# Substitutions in a minibinder against a CSD domain-containing protein

The target was a CSD domain-containing protein from Chloroflexota.

Target sequence: MNYRDEYHVCEQCGKKFVFRVEEQRTQAELGFEVNTPSRCPKCRQQSEPEPGLRPGIVKFYDQSKGFGFIIEQSGAEVFFHRTGITGDVDAVTQEHAEVWYELEMTDRGPQAINVMSRV

Starting binder: DRPAEALLRMAAEAKRISSRRYYEAMGSYYMYMLPGPPPEEILKWAEELAEENPKMRKYADEFKRAMQ

The predicted pose of the binder on its target:
């Protein structure tokens, strides 16, 4: 499947931006559906995370210490703690689990909360 | 913060062992930084890592000293 740069309008600032082939390919390689971001890169880099549920995939979970890492749609990794899981813990803590999550900004950077199964 | 810095140094070296050990170390760093007392499991994990991986001994010992 060949990807092409896509041109879109940012829902936050209204400026045009490009959804690069490289980002599209990364999303596909991580197992996400390739979807256009709603905001341009500048607006996505703001210090406060956008509210609401985001799609992610669990990359790693440590049962003994109760934490894991989620691969975000961008390819970045975000930490979550077991206490941030909502609903079925067993479904969420599997490697490659498809999840919804929200971002909470902390002094250490973003952390995932309200982590729940997408299935 | 000396224990947090020691955990980050452990993470950098643990990455040379495997992705799993890297995530364990980074996760331990984030767990240490959470409010409240750090879990005892972090110290136990650091010792087990050093027992299995002799090159990690100096990093684990540095972290254990910083936690005292």
């Amino acid at each position: 499947m060949n990807y092409r740069d896509e041109y879109h309008v940012c829902e936050q600032c209204g400026k045009k931006f490009v959804f690069r082939v490289e980002e599209q390919r990364t999303q596909a390689e991580l197992g996400f559906e390739v979807n256009t971001p709603s905001r341009c890169p500048k607006c996505r880099q703001q210090s406060e995370p956008e509210p609401g549920l985001r799609p992610g995939i669990v990359k790693f979970y440590d049962q003994s210490k109760g934490f894991g890492f989620i691969i975000e749609q961008s390819g970045a990794e975000v930490f979550f703690h077991r206490t941030g899981i909502t609903g079925d813990v067993d479904a969420v803590t599997q490697e490659h689990a498809e999840v919804w999550y929200e971002l909470e900004m902390t002094d250490r950077g973003p952390q995932a909360i309200n982590v729940m199964s997408r299935v | 913060d000396r224990p947090a810095e020691a955990l980050l140094r452990m993470a950098a070296e643990a990455k040379r062992i495997s992705s799993r050990r890297y995530y364990e170390a980074m996760g331990s760093y984030y767990m240490y930084m959470l409010p409240g007392p750090p879990p005892e499991e972090i110290l136990k994990w650091a010792e087990e890592l050093a027992e299995e991986n002799p090159k990690m001994r100096k990093y684990a010992d540095e972290f254990k000293r910083a936690m005292q």

Every structure and binding outcome described here was computed rather than measured.

## Helix 2 near the target's F79 and H81

The first candidate changed P to M at position 35, in the binder's helix 2, where proline had no lasting target contact. With this substitution, predicted binding was enhanced, and the candidate became the baseline. M35 lay against the target's H81, while the binder's L34 gained contacts with target residues F79 and Q111. Methionine probably offered extra reach and helped its neighbour settle.

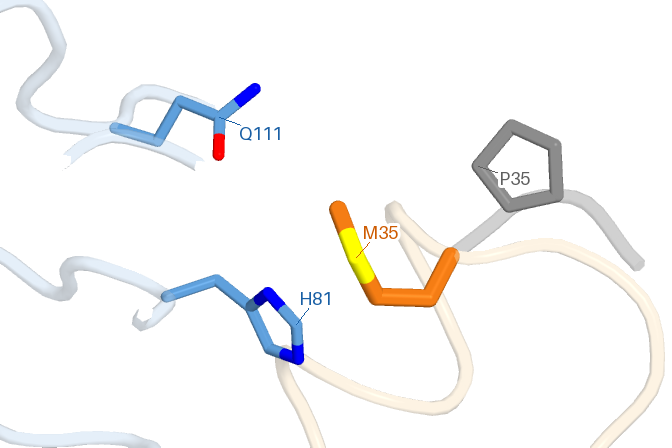
P to M at position 35, with the old side chain gray, the new one orange and target residues H81 and Q111 blue. These views use one predicted model apiece and draw its polar contacts as dashes; some don't hold up in repeat predictions, and the text doesn't count them.

Next came L to T at position 34, where leucine touched the target's F79, R108 and Q111. The predicted effect was strongly unfavorable for binding, so leucine stayed. Threonine kept only R108, and was likely too short and polar to fill the same space.

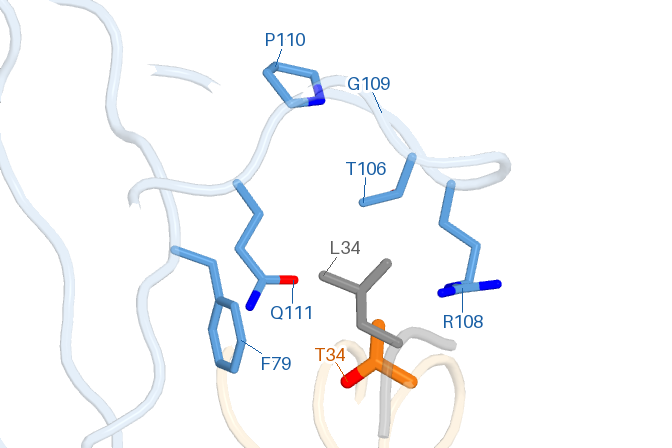
L to T at position 34, with target residues F79, T106, R108, G109, P110 and Q111.

Changing Y to N at position 30 replaced a ring that rested on the target's F69 and F79. This variant was predicted to be a stronger binder than the baseline and was carried forward. Asparagine touched only F79, so the contacts did not explain the gain, though a compact residue may have fitted more easily.

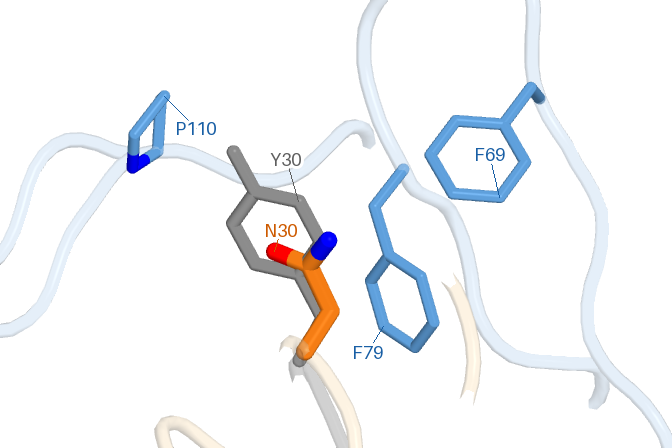
Y to N at position 30, with target residues F69, F79 and P110.

## Helix 3 and the C-terminus

The substitution of W to E at position 45, in helix 3, removed a tryptophan that only grazed the target's K65. With it applied, modelled binding was reduced, and the baseline stood. Glutamate lay against K65, but no salt bridge appeared despite the opposite charges. Tryptophan may have mattered more for the binder's own packing.

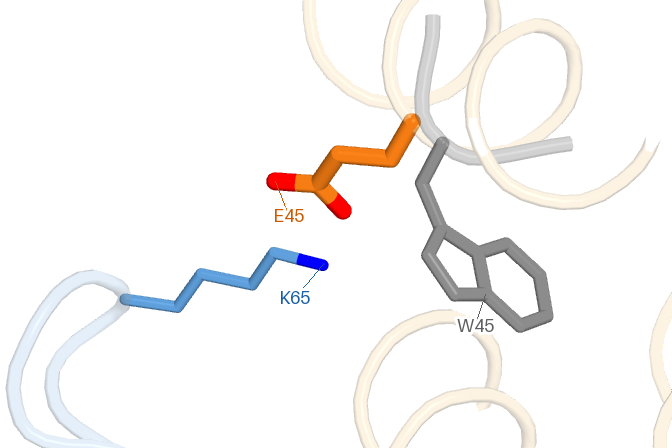
W to E at position 45, with target residue K65.

At the C-terminus, Q to N at position 68 shortened a residue with no persistent target contact. The computed effect was roughly neutral for binding, and glutamine was retained. Asparagine also stayed clear of the target, which probably left this conservative change little to influence.

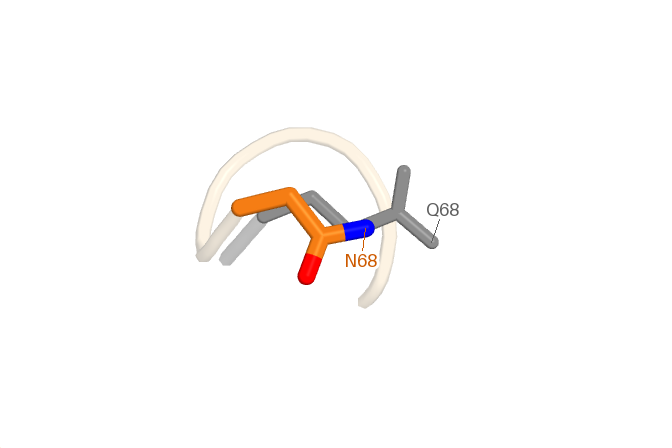
Q to N at position 68, with no target residue near enough to draw.

## Helix 2 along the target's aromatic face

Another candidate carried Y to H at position 23. Tyrosine sat against the target's K59, F60, F69 and E77, and hydrogen-bonded to E77. The variant was predicted to be a much weaker binder than the baseline and was dropped. Histidine kept the hydrogen bond and the other contacts, apart from packing against E77. This suggested that the bond alone was insufficient and that tyrosine's larger ring mattered.

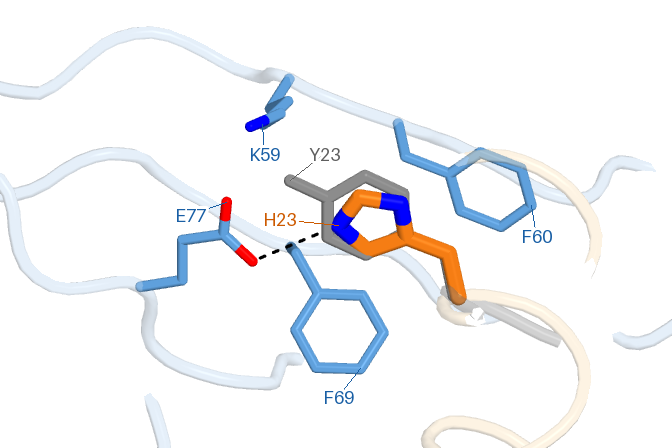
Y to H at position 23, with target residues K59, F60, F69 and E77.

One turn along, G to L at position 27 added a side chain where glycine lightly brushed the target's F67, F69 and F79. With leucine in place, expected binding was sharply reduced, so glycine stayed. The variant could not be placed reliably on the target. Most likely the helix approached these rings too closely to leave room for leucine.

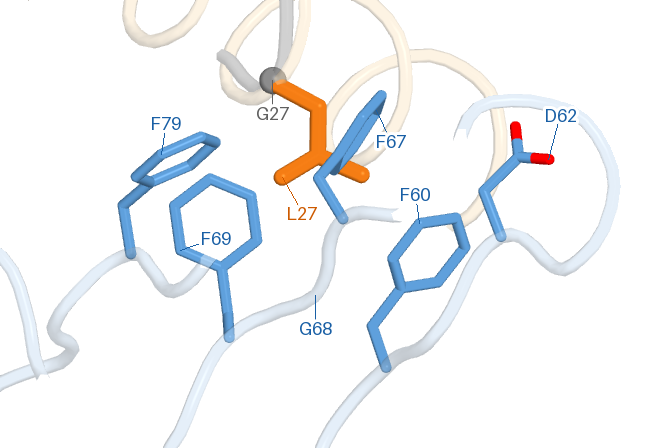
G to L at position 27, with the variant laid onto the earlier pose beside target residues F60, D62, F67, G68, F69 and F79.

Swapping R to E at position 20 reversed the charge of a residue that just reached the target's F60. The predicted effect was about neutral for binding, and the baseline was unchanged. Glutamate made the same glancing contact, so charge seemed to matter little here.

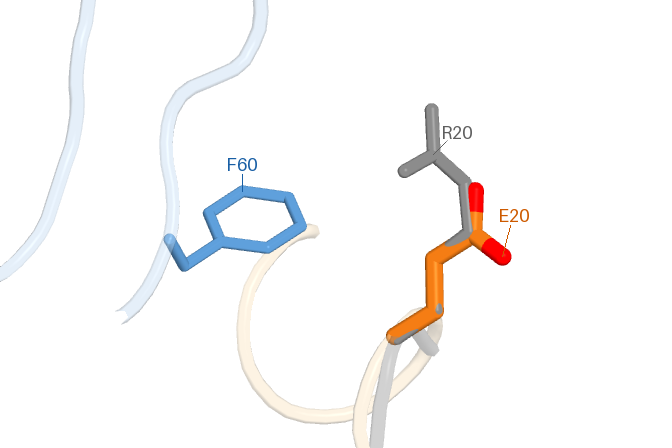
R to E at position 20, with target residue F60.

The next substitution was L to F at position 34, where leucine by then touched the target's F79, R108, G109 and Q111. This variant was modelled as a far weaker binder than the baseline and was set aside. Phenylalanine lost Q111 while keeping the others. Hydrophobicity alone was apparently not enough, and a flat ring may have fitted less well than a branched chain.

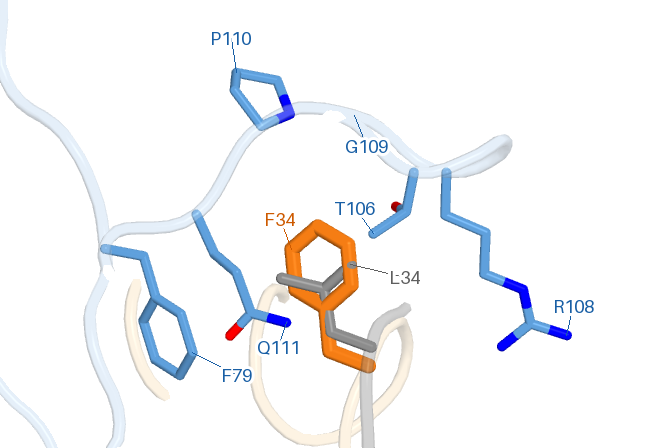
L to F at position 34, with target residues F79, T106, R108, G109, P110 and Q111.

Changing M to W at position 26 enlarged a residue lying on the target's F69. With this change, predicted binding was reduced, and methionine remained. Tryptophan still touched only F69, so the contacts gave no clear reason. A flexible side chain perhaps adapted better to that ring.

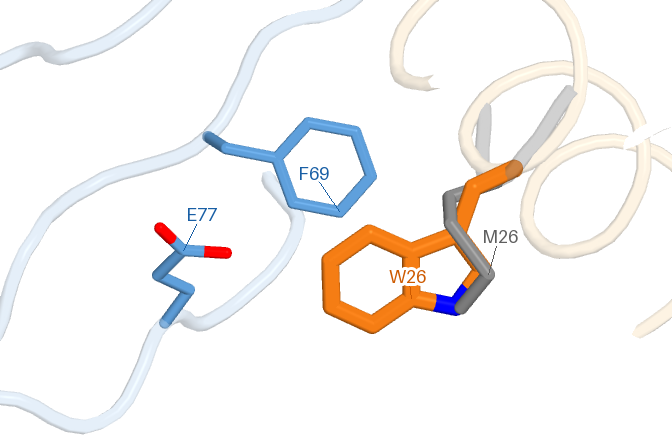
M to W at position 26, with target residues F69 and E77.

## Beside the target's R108 loop

The substitution of N to E at position 30 put a negative charge where asparagine met the target's F79. The computed effect was highly unfavorable for binding, and asparagine was kept. Glutamate still touched F79 and formed a salt bridge with the target's R108. Elsewhere, the binder's E24 gained contact with target F60 and no longer sat near the like charge of target D62.

However, the binder's M33 lost its backbone hydrogen bond to target R108, and its L34 lost target F79. The new salt bridge may have disturbed an arrangement worth more than those gains.

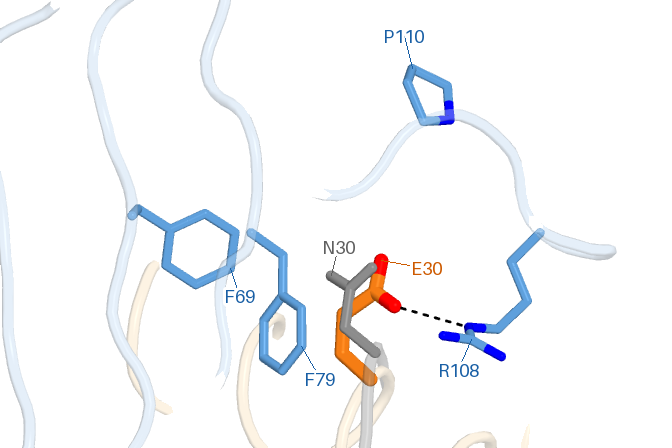
N to E at position 30, with target residues F69, F79, R108 and P110.

Another acidic substitution, L to E at position 34, replaced the leucine nestled among the target's F79, R108, G109 and Q111. The variant was expected to bind far more weakly than the baseline and was discarded. No dependable bound structure emerged. Burying a carboxylate there was probably costly, even with an arginine nearby.

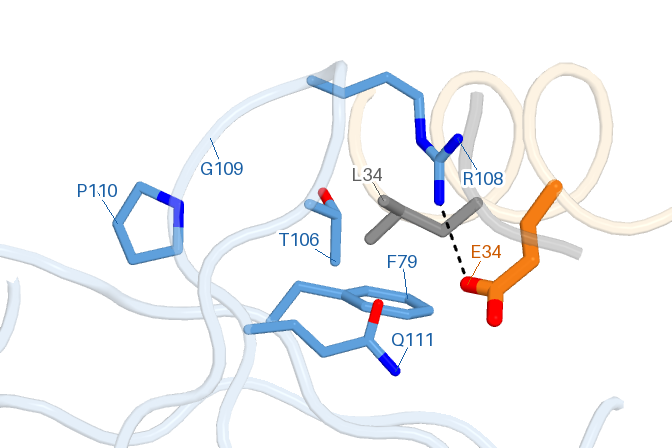
L to E at position 34, with target residues F79, T106, R108, G109, P110 and Q111.

## The rim near the target's K65 and F60

In helix 3, W to Q at position 45 again replaced the tryptophan that skimmed the target's K65. With glutamine there, predicted binding was reduced, so tryptophan stayed. Like glutamate, glutamine made fuller contact with K65 without benefit. Both results fitted the idea that tryptophan supported the binder's fold, although the target contacts could not establish this.

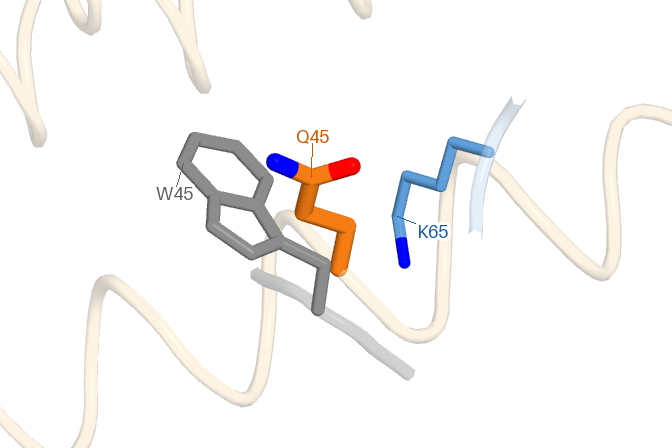
W to Q at position 45, with target residue K65.

Changing R to W at position 20 introduced a bulky ring where arginine made marginal contact with the target's F60. The modelled effect was very unfavorable for binding, and arginine remained. The variant's placement was too uncertain to assign contacts. Since glutamate had been tolerated, rigid bulk was a likelier problem than loss of the positive charge.

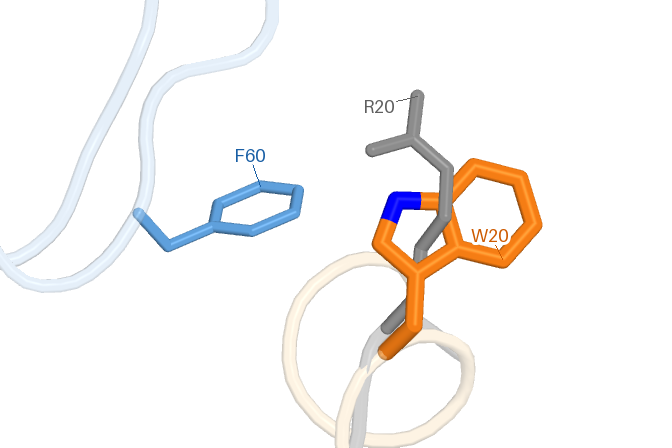
R to W at position 20, with the variant laid onto the earlier pose beside target residue F60.

## The C-terminal part of helix 2 and the adjoining loop

The substitution of N to Q at position 30 lengthened the side chain touching the target's F79 by one methylene. This variant was predicted to be a much weaker binder than the baseline and was not kept. Glutamine also touched F79, leaving the loss unexplained by contacts. Tyrosine, glutamate and glutamine all trailed asparagine, which pointed to a preference for a short side chain.

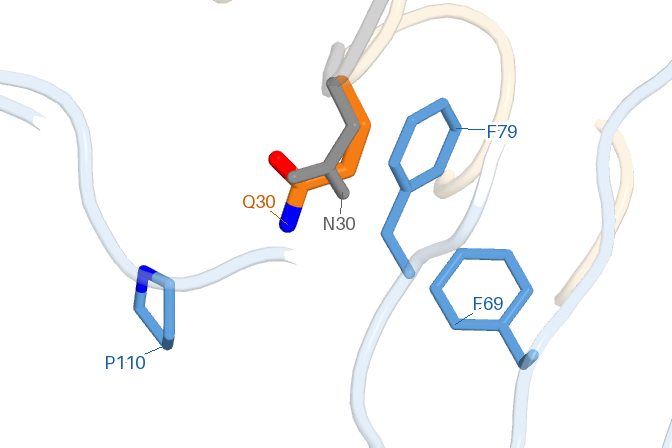
N to Q at position 30, with target residues F69, F79 and P110.

In the loop after helix 2, P to M at position 37 altered a residue with no regular target contact. With it applied, computed binding was enhanced, and this candidate became the baseline. Methionine made no consistent contact either, so the benefit was presumably indirect, perhaps from freeing the loop of proline's backbone constraint.

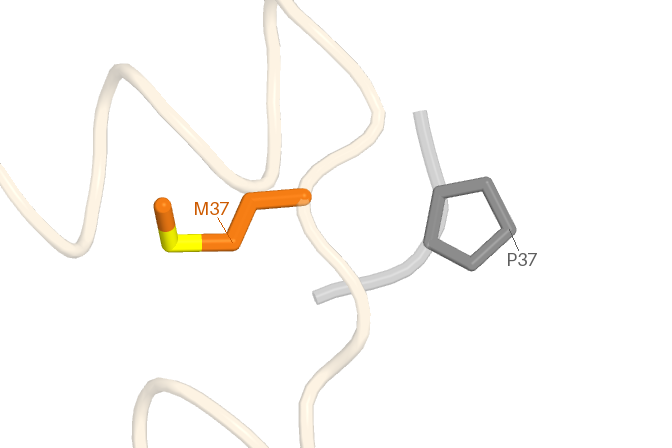
P to M at position 37, with the old binder laid onto the new pose and no target residue near enough to draw.

Changing M to G at position 33 removed the side chain of a residue that leaned on the target's R108 and made a backbone hydrogen bond with it. The predicted effect was strongly unfavorable for binding, so methionine stayed. Glycine lost both interactions. The binder's Y29 and Y32 made backbone hydrogen bonds to R108 instead, with Y29 also resting against it, while the binder's L34 lost target residues F79, R108 and G109. Glycine probably loosened this end of the helix.

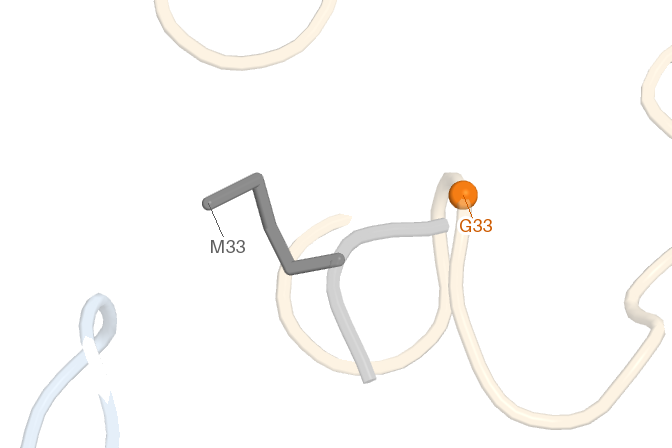
M to G at position 33, with the old binder laid onto the new pose and no target residue near enough to draw.

## The interface as a whole

The best design combined P to M at position 35, Y to N at position 30 and P to M at position 37. It was predicted to bind far better than the starting binder, with a confidently modelled interface.

Final binder: DRPAEALLRMAAEAKRISSRRYYEAMGSYNMYMLMGMPPEEILKWAEELAEENPKMRKYADEFKRAMQ

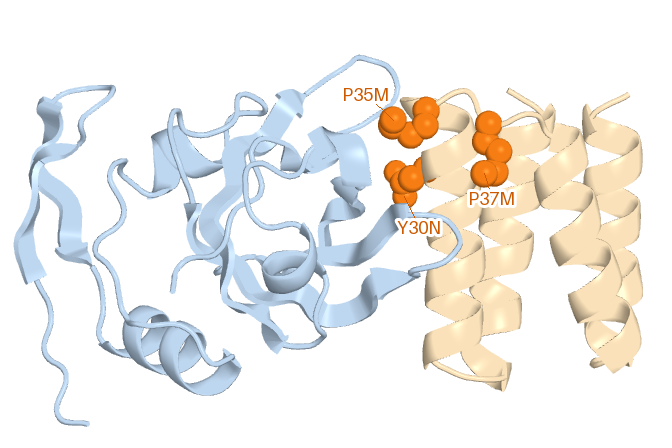
The whole final complex, with the target pale blue, the binder pale orange and side chains that differ from the start as orange spheres.

The predictions favored a closely fitted, largely hydrophobic helix 2 across the target's exposed aromatic rings. That meant tyrosine at binder position 23 to cover target K59, F60 and F69 and hydrogen-bond to E77, flexible methionine at 26, glycine at 27 and compact asparagine at 30. Further along, they favored methionine at 33 against target R108, leucine at 34 between target F79 and the R108 loop, and methionine at 35 on target F79 and H81. The binder's M31 touched target F67, F79 and H81, and its D1 formed a salt bridge with target R108, but neither was varied.

Away from that face, the predictions preferred methionine to proline at 37 and tryptophan to glutamate or glutamine at 45. The substitutions to avoid were those that added bulk at 20, 26, 27 or 30, shrank the side chain at 23 or 33, or gave 34 a polar, charged or aromatic residue.